# Editing a minibinder against a SKP1-family protein

The target is a SKP1 component dimerisation domain-containing protein from *Caenorhabditis remanei*.

Target sequence: MSSFPTSHHTLKSNDGREVLISTRAIQQLTTLNNSTETYIHFPNINGATLQLIAEWFETQEDTQKYIDFSEKIKGLDVYDLLIAANSMGVKTLIDYLFNFMIKKAVVVSEVVSEKMKTDGDKDAIERAIHESINNDNQFSVDII

Starting binder: MSEEEKKKEKLKEFYLILIEMIQALKDFSRSIKKGGSSISIEELQEFLRKFREDDDEIEKELE

All structures and binding effects here are computed, not measured.

## S29R

What does arginine do at position 29, in the binder's first helix?

The variant is predicted to bind much more tightly than the starting design. Ser29 only rests against the target's Phe98. In a shifted pose, arginine keeps that contact, forms a salt bridge with Asp95 and hydrogen-bonds to Asn99. Its long, charged side chain seems to suit a hydrophobic spot with polar neighbours. This becomes the baseline, the design on which further edits are made.

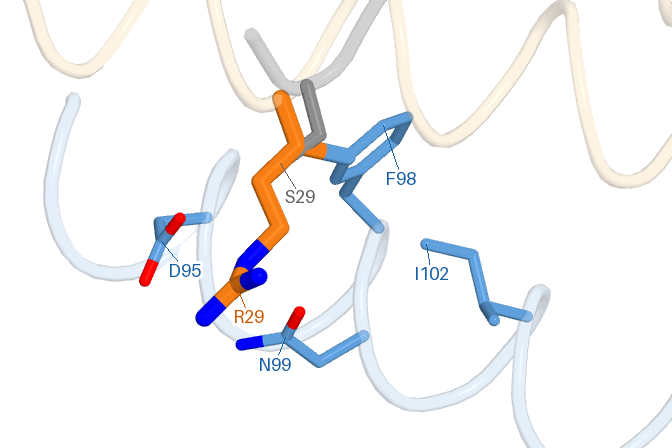
S29R near target Asp95, Phe98 and Asn99, with the old binder laid onto the new pose (old side chain gray, new orange, target blue). These views use one predicted model apiece and draw its polar contacts as dashes; some don't hold up in repeat predictions, and the text doesn't count them.

## E4A + F28A + I32L + R52T

How does the binder fare with these edits across both helices?

It is predicted to bind far more weakly, though no reliable pose emerges. In the baseline, Phe28 and Ile32 cover the target's Phe98 and Ile94, Arg52 pairs with its Asp77 and Asp80, and Glu4 has no lasting contact. Losing an aromatic ring and a positive charge could both hurt, but their effects cannot be separated. The baseline stays.

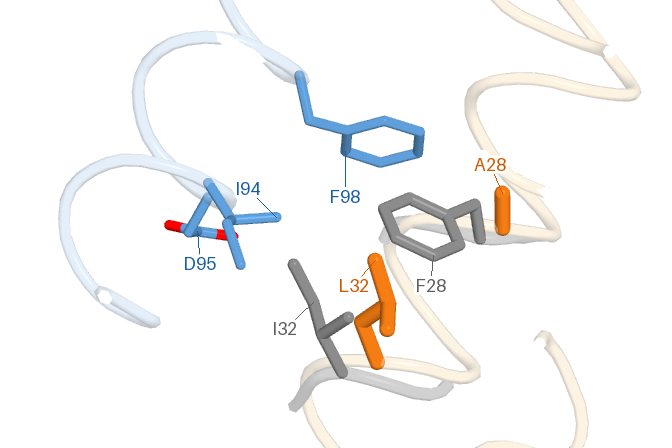
I32L and F28A near target Ile94, Asp95 and Phe98, laid onto the baseline pose.

## K26Y

Can tyrosine stand in for Lys26 in the first helix?

Predicted binding is much weaker, and the edit is dropped. Lys26 lies against the target's Ile102. Tyrosine exchanges a flexible, charged chain for a bulky ring, but the variant cannot be placed with confidence, so the cause is uncertain.

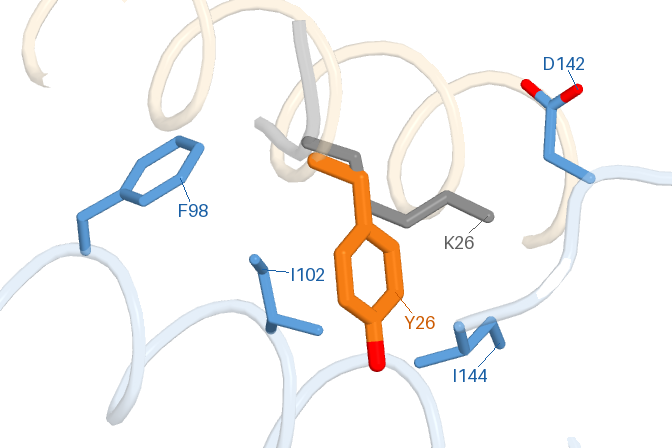
K26Y near target Phe98 and Ile102, laid onto the baseline pose.

## Q23G + I32S + E61L + E63Q

What comes of pairing two first-helix edits with two at the C-terminus?

Binding is predicted to weaken sharply, again without a trustworthy pose. The binder's Gln23 only grazes the target's Asp142, and its Glu61 and Glu63 have no steady partners. Serine would remove Ile32's hydrophobic cover from the target's Ile94, and glycine may loosen the helix, though neither is tested alone. None is kept.

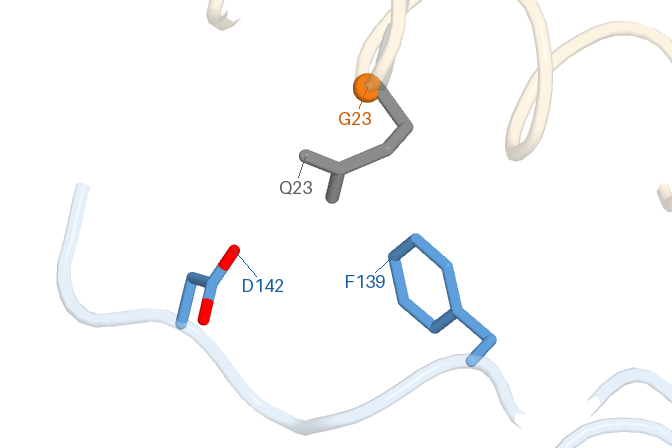
Q23G near target Phe139 and Asp142, laid onto the baseline pose.

## L16P + G35E + S38V + Q45V

What happens when both helices and the connecting loop change together?

This variant is predicted to bind much more weakly and is set aside. Binder positions 16, 35 and 38 make no steady contact before or after. Val45 adds the target's Tyr79 to Gln45's contact with Ile83, but the pose moves and the binder's Arg52 loses its salt bridge to Asp80. Proline within a helix is another suspect, since it interrupts backbone hydrogen bonding.

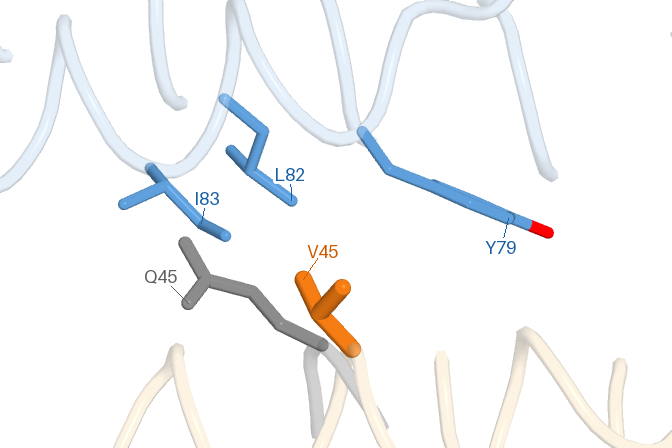
Q45V near target Tyr79, Leu82 and Ile83, with the old binder laid onto the new pose.

## Q45V

And what does this second-helix edit do alone?

It is predicted to bind more weakly, by less than the previous combination. Valine again touches the target's Tyr79 and Ile83. The pose shifts, and despite new packing elsewhere, the binder's Ile32 leaves Ile94 and its Arg52 leaves Asp80. Valine's poor fit to helices may outweigh the added contact. Gln45 stays.

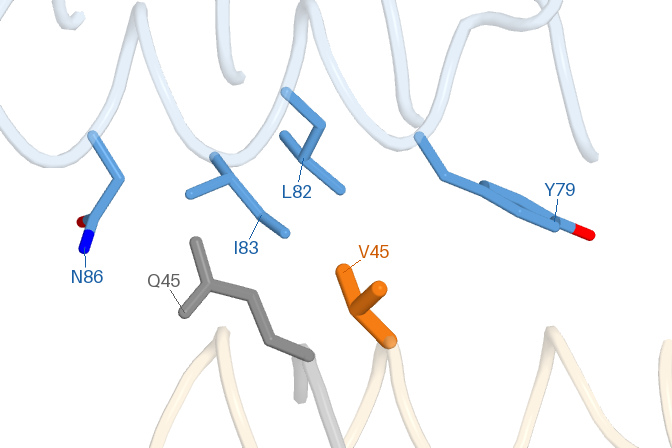
Q45V near target Tyr79, Leu82, Ile83 and Asn86.

## D55M

How does methionine compare with Asp55 in the second helix?

The edit is predicted to make binding much tighter. Asp55 barely reaches the target's Tyr79, whereas methionine settles against Ala105 and Val108. A flexible, nonpolar chain probably suits that patch better than a short acid. Arg52 of the binder loses Asp80 here too, so that salt bridge appears dispensable. This is the new baseline.

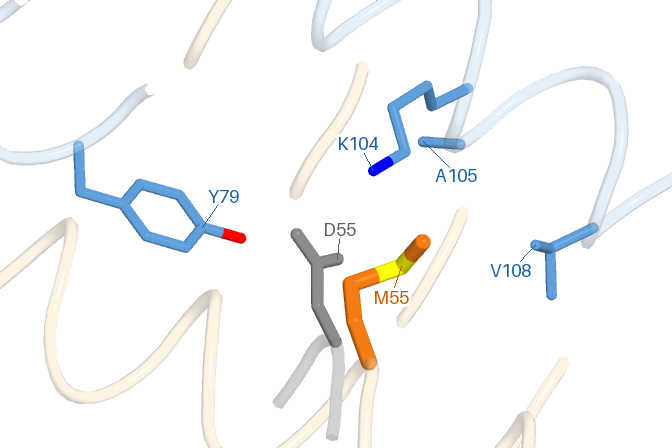
D55M near target Tyr79, Lys104, Ala105 and Val108.

## L25K

What if Leu25, midway along the first helix, becomes lysine?

Much weaker binding is predicted. Leucine sits among the target's Phe98, Met101 and Ile102. Lysine gives up Met101 and hydrogen-bonds to Asn99, while the pose shifts and the binder's Leu11 and Tyr15 lose contacts. The new bond probably cannot repay placing a charge in this hydrophobic cluster, and Leu25 remains.

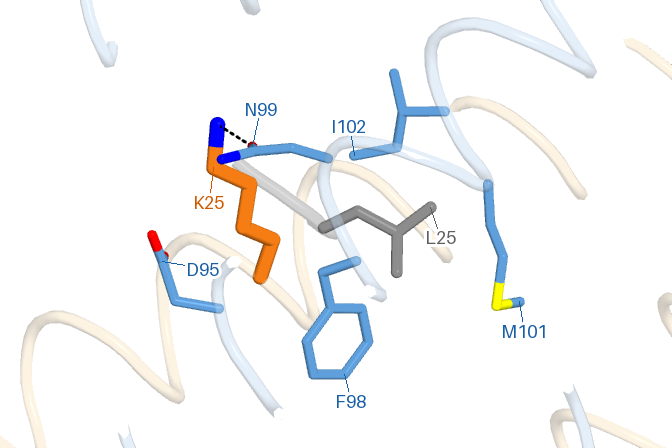
L25K near target Phe98, Asn99, Met101 and Ile102.

## I58D

What does aspartate do late in the second helix?

The variant is predicted to bind far more weakly and is discarded. Ile58 only brushes the target's Val108 and Val112, and aspartate has no steady contact. So small a change in contacts hardly explains the drop. A charge beside those valines, or a less stable binder helix, might.

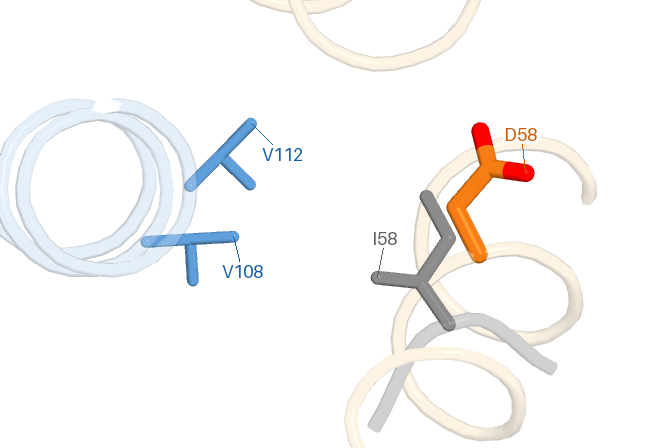
I58D near target Val108 and Val112.

## I22L + G36T + I39Y + R52Y

How do two loop edits combine with one in each helix?

Together they are predicted to bind more weakly. In a shifted pose, Leu22 keeps the target's Ala105 and Val106 and adds Ile102. Thr36 loses glycine's faint touch on Lys91, and Tyr39 loses Ile39's packing on Phe98 and backbone hydrogen bond to Asn86. Tyr52 trades the Asp77 salt bridge for packing and a hydrogen bond to Val78's backbone. The losses may outweigh the gains, but no single edit can be blamed. The baseline holds.

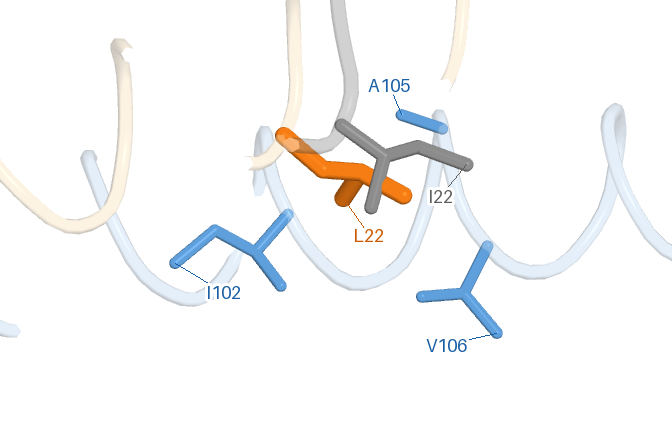
I22L near target Ile102, Ala105 and Val106.

## Y15L + E20F + L25I + L44S

What follows from three first-helix edits plus serine in the second helix?

Predicted binding falls steeply, so none carries forward. Leu15 retains much of Tyr15's packing but loses its hydrogen bond to the target's Glu126. Ile25 keeps the same partners, and position 20 still has none. Leu44 spans the target's Leu82, Ile83, Asn86 and Phe98, whereas serine scarcely reaches Asn86. That emptied space is a plausible, unproven cause.

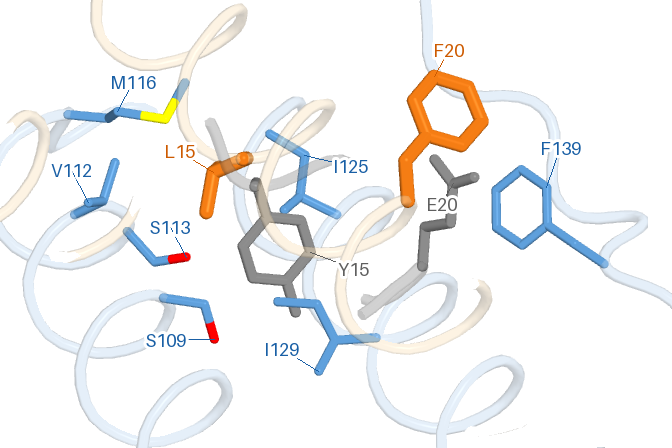
Y15L and E20F near target Ser109, Val112, Met116, Ile125 and Phe139.

## K33R + S38V + S40N + I41Q

What about a cluster of edits in and around the binder's loop?

The variant is predicted to bind more tightly and becomes the baseline. Arg33 preserves lysine's salt bridge with the target's Asp95. Val38 keeps serine's contact with Asn86 and adds Thr31, while position 40 remains without a partner. Ile41 hardly touches Ile83, but glutamine hydrogen-bonds to that residue's backbone and to Asn86, and rests on Ser87. An amide seems well matched to this polar edge, although the gain belongs to the group.

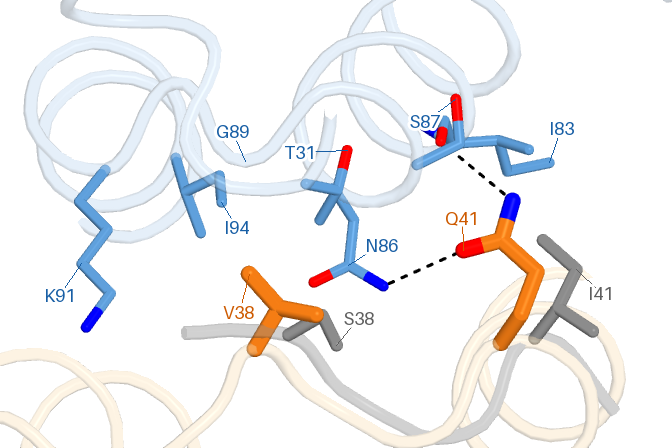
S38V and I41Q near target Thr31, Ile83, Asn86 and Ser87.

## I22R

How does arginine compare with Ile22 in the first helix?

It is predicted to bind about as tightly. Arginine maintains the packing on the target's Ala105 and Val106 and adds hydrogen bonds to Ser109 and Ser132. These may merely offset the cost of drawing a charge out of water. The baseline keeps Ile22.

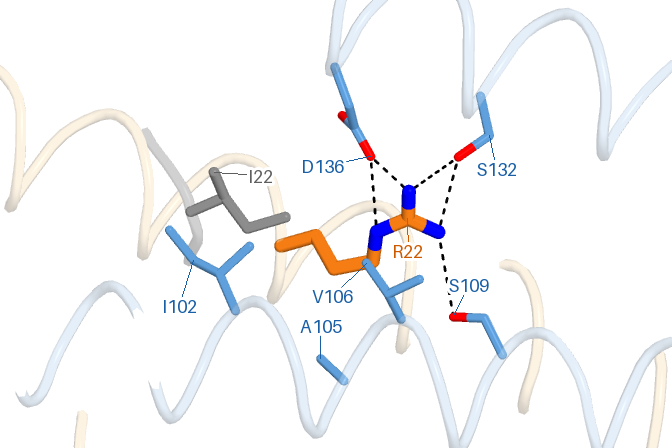
I22R near target Ala105, Val106, Ser109 and Ser132.

## K12Y + F28R + L44R + L48Y

What do tyrosine and arginine in each helix bring?

They are predicted to weaken binding greatly and are not kept. Tyr12 packs on the target's Met116 and Ile125, where lysine barely made contact, and Arg28 still meets Phe98. Arg44, however, swaps leucine's packing on Leu82 and Phe98 for a hydrogen bond to Asn86. Tyr48 reaches Phe98 but abandons Tyr79, Ile83 and Met101, and the binder's loop lets go of Asn86. Larger, more polar side chains seem ill suited here, though the edits are not separated.

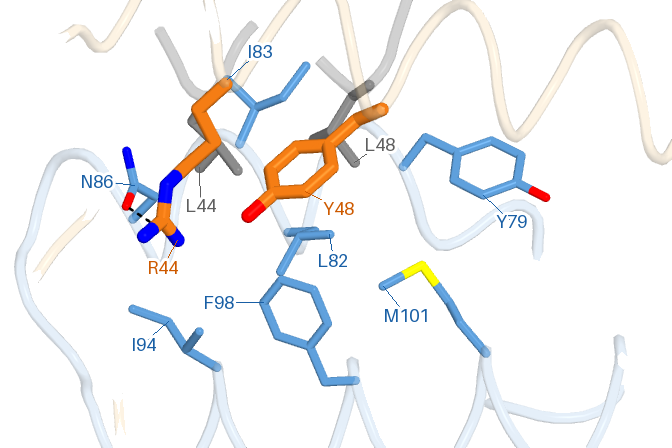
L48Y and L44R near target Tyr79, Leu82, Ile83, Asn86, Phe98 and Met101.

## K26H

How does histidine fare at binder position 26?

Predicted binding is essentially unchanged, and Lys26 stays. Histidine rests on the target's Ile102 as lysine does, and the binder's Arg29 regains a salt bridge with Asp95 that had lapsed. Neither a ring nor the loss of lysine therefore seems enough to explain the tyrosine result. Size might, though the baselines differ.

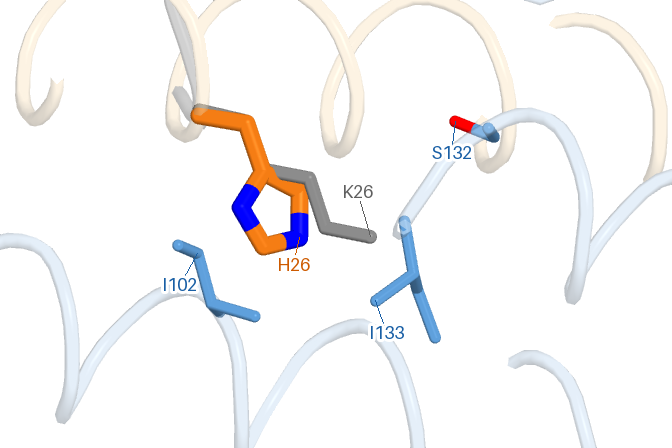
K26H near target Ile102, Ser132 and Ile133, with the old binder laid onto the new pose.

## E4N + L11V + L18W + I22M

What happens when all the edits fall along the first helix?

The combination is predicted to bind much more weakly. Position 4 still has no partner. Val11 retains the target's Met116 but loses Val112 and Lys115, and Met22 exchanges Ala105 for Ile102. Trp18 leaves leucine's place on Val108 and Val112 for Ala105, Ala128 and Ile129, while the binder's Tyr15 also slips off Val112. The bulky ring may disturb the fit along this target helix, but it is not tested alone. The baseline stands.

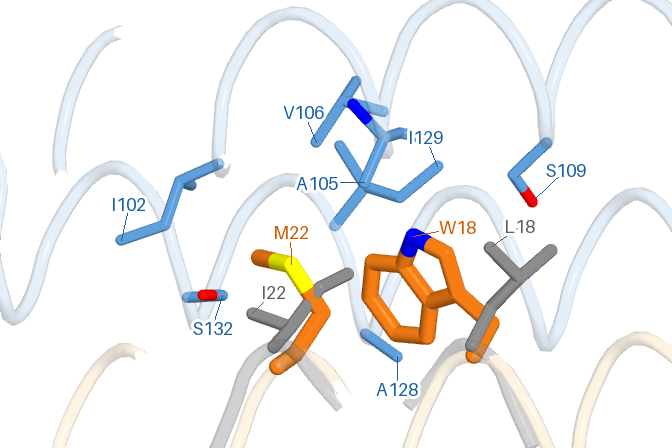
L18W and I22M near target Ile102, Ala105, Val106, Ser109 and Ile129, with the old binder laid onto the new pose.

## L11E

What does glutamate do in place of the binder's Leu11?

The variant is predicted to bind about as well as the baseline, which is retained. Leucine touches the target's Val112, Lys115 and Met116. Glutamate keeps only Lys115 and sits near the like-charged Asp119. The contacts do not explain this tolerance, though the end of the interface may be exposed enough to accommodate a charge.

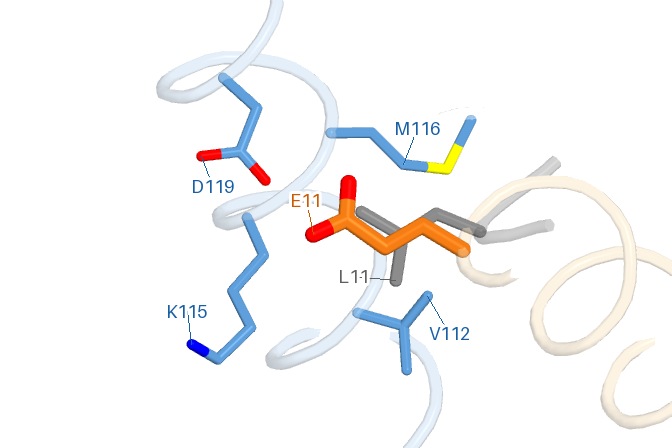
L11E near target Val112, Lys115, Met116 and Asp119.

## The resulting design

The best design carries S29R + K33R + S38V + S40N + I41Q + D55M. It has a confidently modelled interface and is predicted to bind much more tightly than the start.

Final binder: MSEEEKKKEKLKEFYLILIEMIQALKDFRRSIRKGGSVINQEELQEFLRKFREDMDEIEKELE

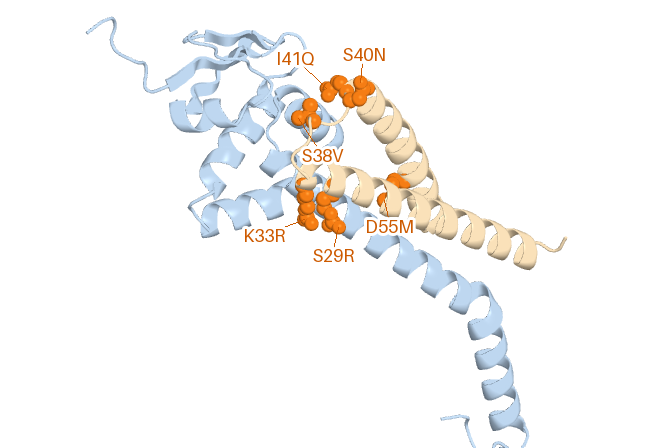
The final complex, with the target pale blue, the binder pale orange and side chains that differ from the start as orange spheres.

## What does this target want from a binder?

The predictions favor a hydrophobic core with polar contacts around it. The binder's Leu25, Phe28, Leu44 and Leu48 cover the target's Tyr79, Leu82, Ile83, Phe98 and Met101. Its Tyr15, Leu18, Ile22, Met55 and Leu62 extend the packing along the target from Ala105 to Lys115. Single edits give the clearest support for nonpolar side chains at binder positions 25, 55 and 58.

At the margins, the predictions favor arginine at binder position 29, within reach of the target's Phe98, Asn99 and Asp95. The favored loop arrangement has Arg33 paired with the target's Asp95, and Val38, the Ile39 backbone and Gln41 gathered around its Asn86, though this is supported only as a group.

Binder positions 11, 22 and 26 accept glutamate, arginine and histidine respectively, with no predicted gain. The edits to avoid are lysine at 25, aspartate at 58, tyrosine at 26 and valine at 45. Combined edits also suggest caution with helix-breaking residues, polar replacements for Leu44, and bulkier rings at 18 and 48.